# Nanobody side chains at the surface of ribosomal protein bL21

The target was bL21, a protein of the large ribosomal subunit, from Chloroflexota. The site consisted of strands and adjoining loops, mixing hydrophobic and acidic residues.

Target sequence: MNSFAIVQTGGKQYRVHEGDTIRVESIEGDEGDTVTLKSVKLVSLNGETSVGTPEVEGAEVQAEVVNKGKGKKIVVFKYKAKTRYRRKNGHRQNFTDLRITDISLGESPN

Starting nanobody: QVQLVESGGGPVEAGGSLRLSCAASGRTDSIKFMAWFRQAPGKEREFLSVLFIGINLTSIADSVKGRFTMSRDPAKITVYLQMNGLKPEDTAVYYCAALTGRLRISRNIEDEMDDWGQGTQVTVSS

All structures here, and every gain or loss, were computational estimates rather than measurements. Numbering is sequential along each chain, not an antibody scheme. Target residues are labelled as such, and all others belong to the nanobody. Each trial applied its swaps to the incumbent, the best design so far.

## CDR3 and the target's C-terminal strand

Trial 1 was F52->N + L103->W + I109->T. F52 had rested on target L105 and G106, L103 had paired backbones with target L105, and I109 had touched target M1. The variant was inferior by the score. W103 kept the pairing and added packing, but N52 and T109 made little or no contact, suggesting that polar replacements gave up useful hydrophobic cover.

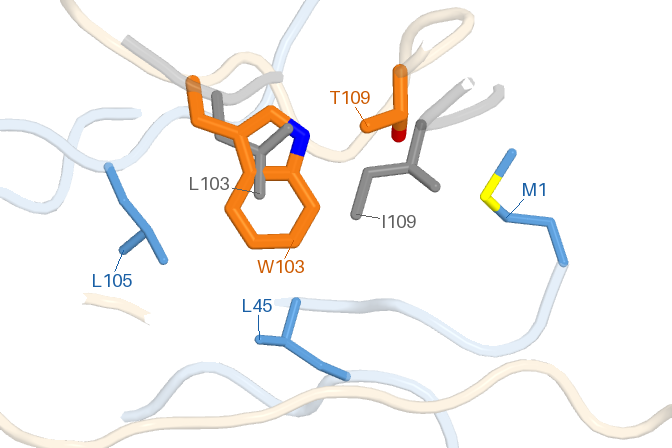
L103->W and I109->T near target M1, L45 and L105, with old side chains gray, new ones orange and target residues blue. Each close-up shows one of several predicted models, with close polar atoms joined by dashes; the text goes by what most predictions agree on, which may be fewer bonds.

Trial 2 combined S59->L + I105->F + R107->H. S59 had hydrogen-bonded to the target L45 backbone, I105 had sat among target S3, L45, I103 and L105, and R107 had salt-bridged target E18 and D102. By the score, this was inferior. F105 packed broadly, while H107 only grazed target D102. Leucine has no hydroxyl, so the bond lost at 59 was one plausible cost.

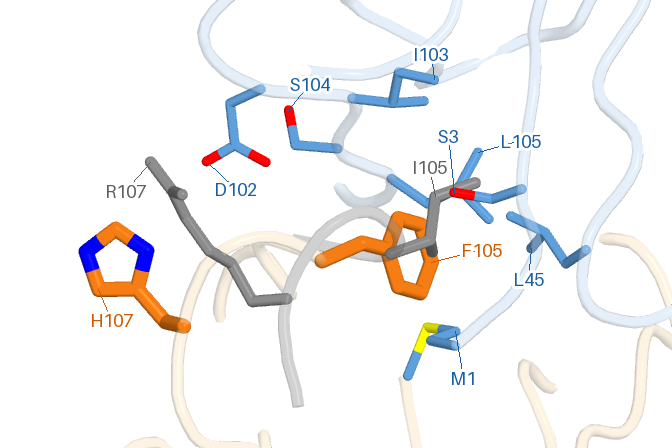
I105->F and R107->H beside target L45, D102, I103 and L105.

In trial 3, F33->L + I55->L + R102->Y, the first two positions had touched target L105 and E57 respectively. R102 had salt-bridged target E60 and bonded to the target backbone at G58, S104 and E107. The result was far inferior by the score, with no reliable binding geometry. Tyrosine cannot reproduce arginine's charge and fan of hydrogen-bond donors, which may explain it.

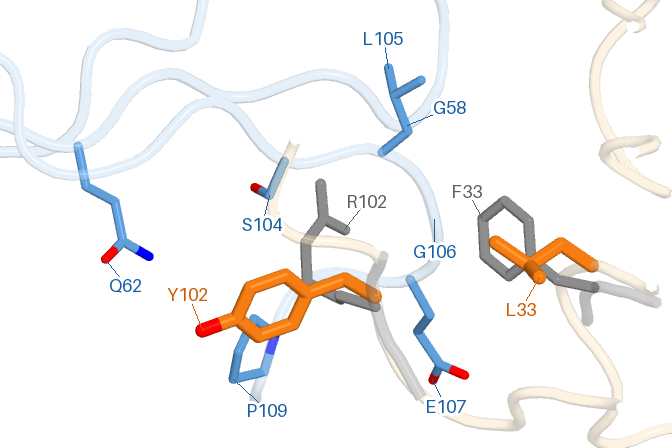
R102->Y and F33->L near target G58, S104, L105 and E107.

Trial 4 tried L57->M + L103->A + R107->Y, changing the residues that lay on target L45, paired with target L105 and bridged to target E18 and D102. It proved far inferior by the score. The nanobody could not be placed with confidence, so contacts offered no explanation.

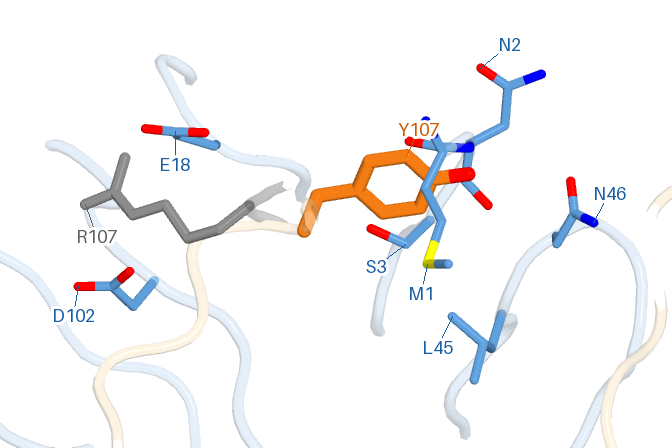
R107->Y near target E18 and D102, with the variant laid onto the earlier design's pose.

Trial 5 made F33->E + F52->Y + R107->K. Both phenylalanines had leaned on target L105, and R107 had reached target E18 and D102. The score rated it far inferior, and its position on the target was uncertain. An acid beside a leucine, on an already acidic surface, was a reasonable but unproven suspect.

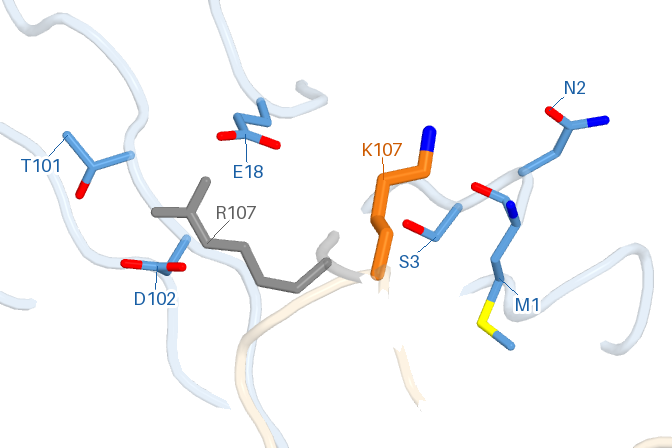
R107->K near target E18, T101 and D102, overlaid on the earlier design's pose.

Trial 6, S59->G + R102->W + I109->G, replaced the partners of target L45, E60 and M1. This too was far inferior by the score, leaving the starting design as incumbent. No dependable complex emerged. Losing arginine's polar network probably hurt, and the glycines may have loosened the backbone.

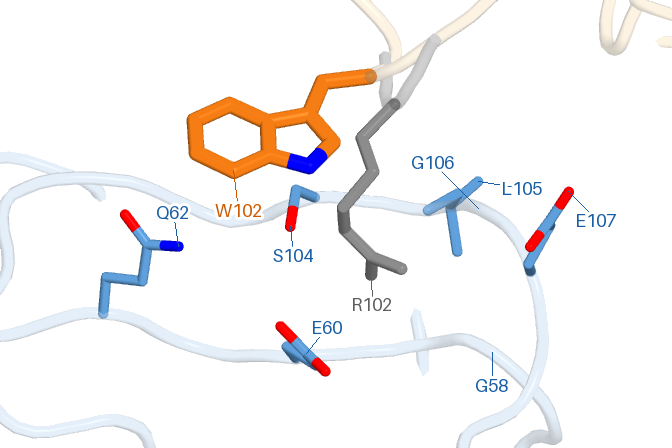
R102->W near target G58, E60 and S104, superimposed on the earlier design's pose.

## The surface around target L45

Trial 7 was L57->F + T100->Y + I105->F. L57 had touched only target L45, T100 had no steady partner, and I105 had packed against target S3, L45, I103 and L105. The variant was far superior by the score and became the incumbent.

F57 spread across target L45, E48, T49, S50 and L105. F105 kept the isoleucine's neighbours, and its backbone joined S106 in hydrogen-bonding to target D102. Y100 found no steady contact, so fuller coverage by the two phenylalanines was the likely benefit, though neither was isolated. R107 lost its salt bridges, suggesting they were dispensable here.

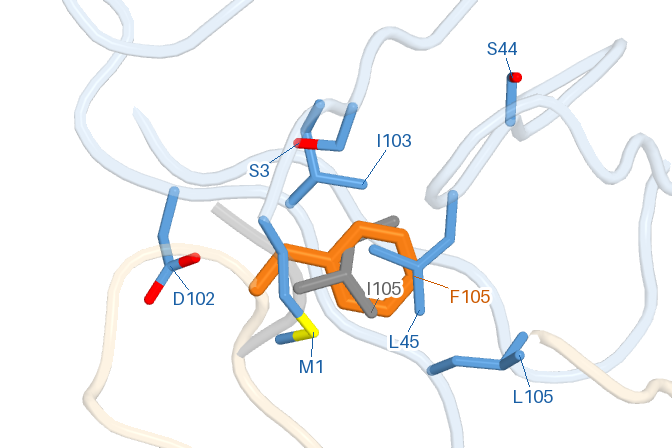
I105->F among target S3, L45, D102, I103 and L105.

Trial 8 introduced L103->A + R104->K + F105->V. L103 and F105 had paired backbones with target L105 and I103, while R104 had rested on target D102. By the score it was far inferior, and no trustworthy arrangement was found. Backbone pairing may need support from bulky side chains around it.

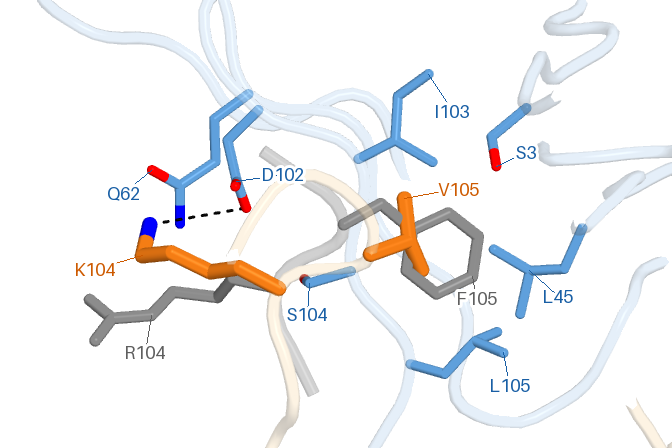
F105->V and R104->K beside target L45, D102 and I103.

## CDR2 and the target's acidic loops

Trial 9 brought G54->K + I55->T + R107->K. G54 had lacked a steady contact, I55 had brushed target S50, V56, E57 and L105, and R107 now only skimmed target M1 and D102. This was superior by the score, and all three swaps were carried forward. K54 salt-bridged target E57 and E107, and the D29 backbone bonded to target N110. T55 and K107 stayed marginal, so the new charge between two acids seemed the likeliest contributor.

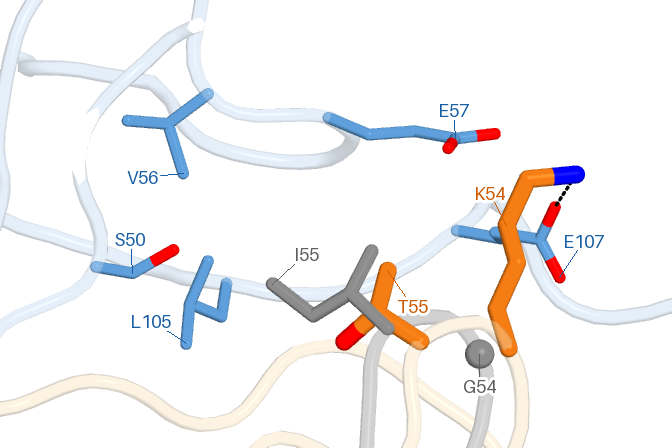
I55->T and G54->K near target V56, E57 and E107.

## The centre of the site and its rim

Trial 10 tested R102->H + F105->V + S106->Y. R102 had held target E60 and nearby backbone, F105 had covered the hydrophobic centre, and S106 had bonded to target D102. The outcome was far inferior by the score. H102 lost the polar network, and V105 packed only against target L45 and I103. Y106 bonded to the target backbone at S3 and E18, which apparently did not compensate.

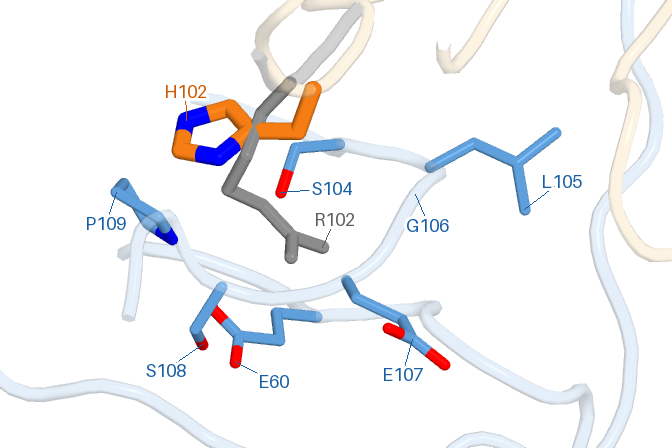
R102->H beside target E60, S104 and G106.

In trial 11, F33->Q + F57->G + Y100->F, F33 had lain on target L105 and G106, F57 had covered target L45 and its neighbours, and Y100 had grazed target P109. The score judged it far inferior. G57 had no steady contact, Q33 only faint ones, and F100 behaved like tyrosine. Lost packing at 57 was the likeliest cause.

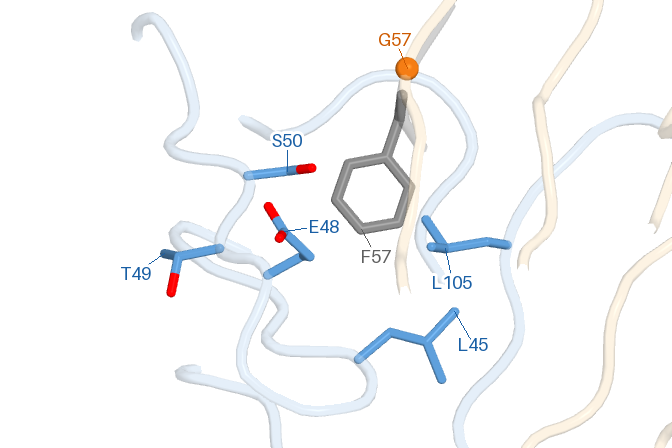
F57->G against target L45, E48, T49, S50 and L105.

Trial 12 was K32->Y + T55->L + F105->W. K32 had salt-bridged target E107 and bonded to target N110, T55 had brushed target E57, and F105 had occupied the centre. It came out far inferior by the score. W105 retained phenylalanine's partners and L55 stayed peripheral, while Y32 lost both polar links. That loss, or the indole's extra bulk, may have been responsible.

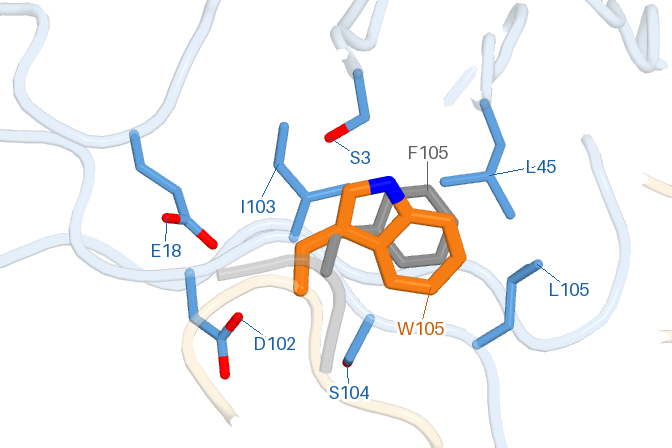
F105->W among target S3, L45, I103 and L105.

Trial 13 combined K54->S + F105->L + K107->R. K54 had bridged target E57 and E107, F105 had packed along the target's C-terminal strand, and K107 had hardly engaged. The design was inferior by the score. S54 formed no salt bridges, the new leucine no longer packed on target S104 or L105, and R107 remained marginal. Lost charge and thinner packing were both plausible costs.

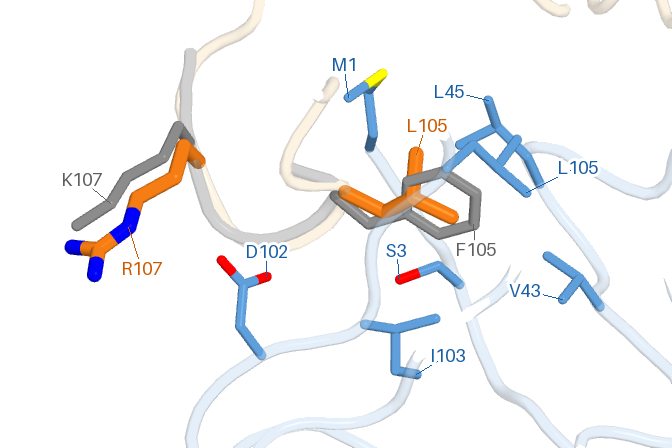
F105->L and K107->R near target M1, L45, D102 and I103.

Trial 14 made T55->L + Y100->L + F105->W. The first two had lightly touched target E57 and P109 respectively, and F105 had sat against target L45 and I103. By the score, the variant was far inferior. Both leucines made only glancing contacts, while W105 added target V43 and S44, including a hydrogen bond. The contacts did not explain the drop, and since both tryptophan trials included T55->L, blame could not be separated.

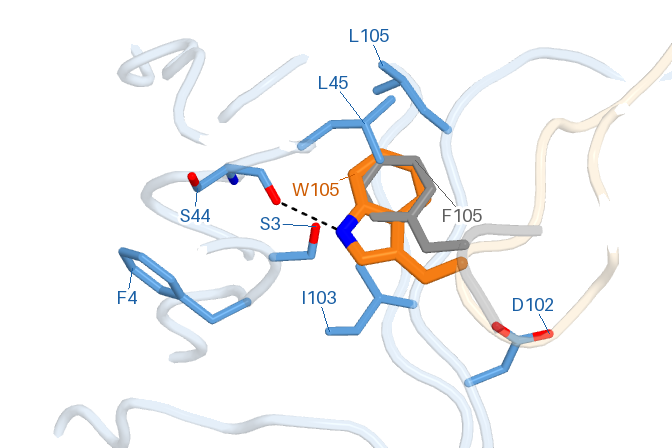
F105->W beside target S3, S44, L45 and I103.

## Around target L105 and D102

Trial 15 tried F33->I + T55->I + I109->V. F33 had packed against target L105 and G106, while T55 and I109 had just reached target E57 and M1 respectively. Superior by the score, this became the incumbent. I33 made only light contact, but the restored I55 settled on target L105 and V109 on target M1. F52 gained target L45 and F105 gained target V43. Redistributed hydrophobic packing may have outweighed the loss of K54's bridge to target E107.

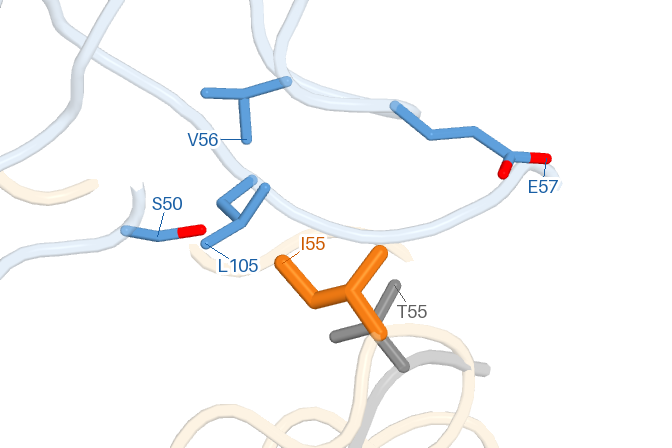
T55->I near target S50, V56, E57 and L105.

Trial 16 was I33->L + F105->L + S106->E. I33 had skimmed target L105 and G106, F105 had spanned the centre, and S106 had bonded to target D102. The score placed it far inferior. L33 lost steady contact, the leucine at 105 packed only on target S3 and I103, and E106 sat close to target E18. Charge repulsion probably compounded the poorer packing.

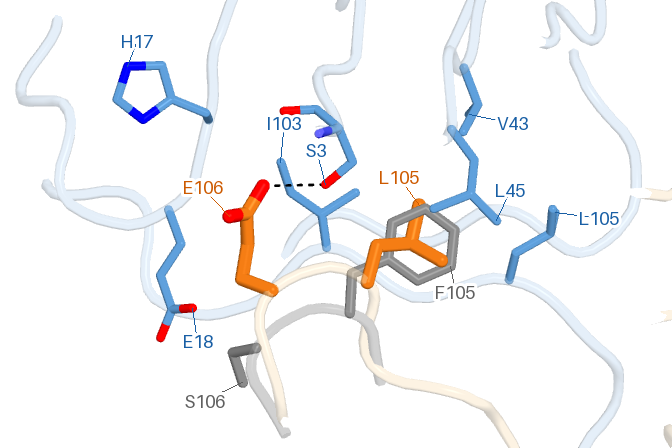
F105->L and S106->E near target S3, H17, E18 and I103.

Trial 17 applied K32->N + F52->Y + F105->L. K32 had contacted target E107 and N110, and both phenylalanines had packed on target L45 and L105. This was inferior by the score. N32 shifted to target G106, and Y52 bonded to the target E57 backbone but left target L45. The new leucine missed target V43 and L105, again suggesting that it underfilled the space.

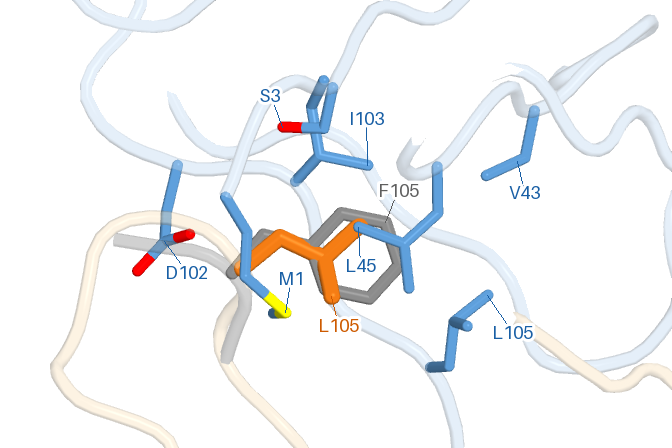
F105->L among target S3, V43, L45, I103 and L105.

## The whole interface

The best design came from trial 15 and was far superior to the start by the score, with a confidently predicted interface. Its net swaps were F33->I + G54->K + L57->F + T100->Y + I105->F + R107->K + I109->V.

Final nanobody: QVQLVESGGGPVEAGGSLRLSCAASGRTDSIKIMAWFRQAPGKEREFLSVLFIKINFTSIADSVKGRFTMSRDPAKITVYLQMNGLKPEDTAVYYCAALYGRLRFSKNVEDEMDDWGQGTQVTVSS

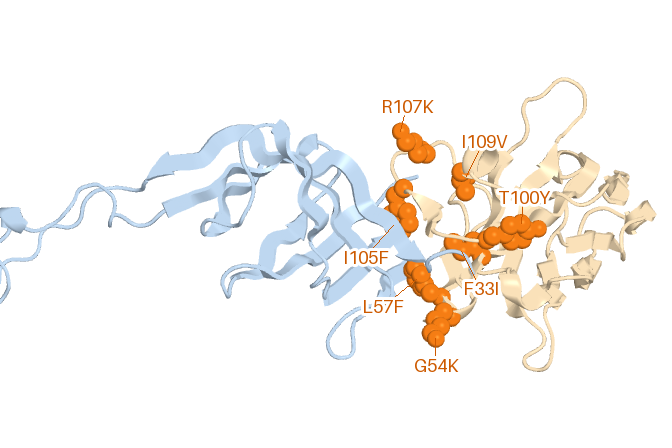
The final complex, with the target pale blue, the binder pale orange and side chains that differ from the start as orange spheres.

The predictions favored a binder that paired its CDR3 backbone, at 103 and 105, with the target's C-terminal strand and covered the hydrophobic patch of target V43, L45, I103 and L105. Phenylalanines at 57 and 105 supplied much of that cover, supported by F52 and I55, while a small hydrophobic residue at 109 met target M1.

Around that centre, they favored positive charges facing acids: R102 at target E60, K54 at target E57 and the unvaried K65 at target E48. Small hydroxyl side chains suited 59 and 106, bonding to the target L45 backbone and target D102.

They disfavored designs that replaced R102 with an aromatic residue, stripped the side chain from 57, put an acid at 33 or 106, or exchanged F105 for valine, leucine or tryptophan. Because swaps always came in groups, each of these preferences remains an inference about predicted binding.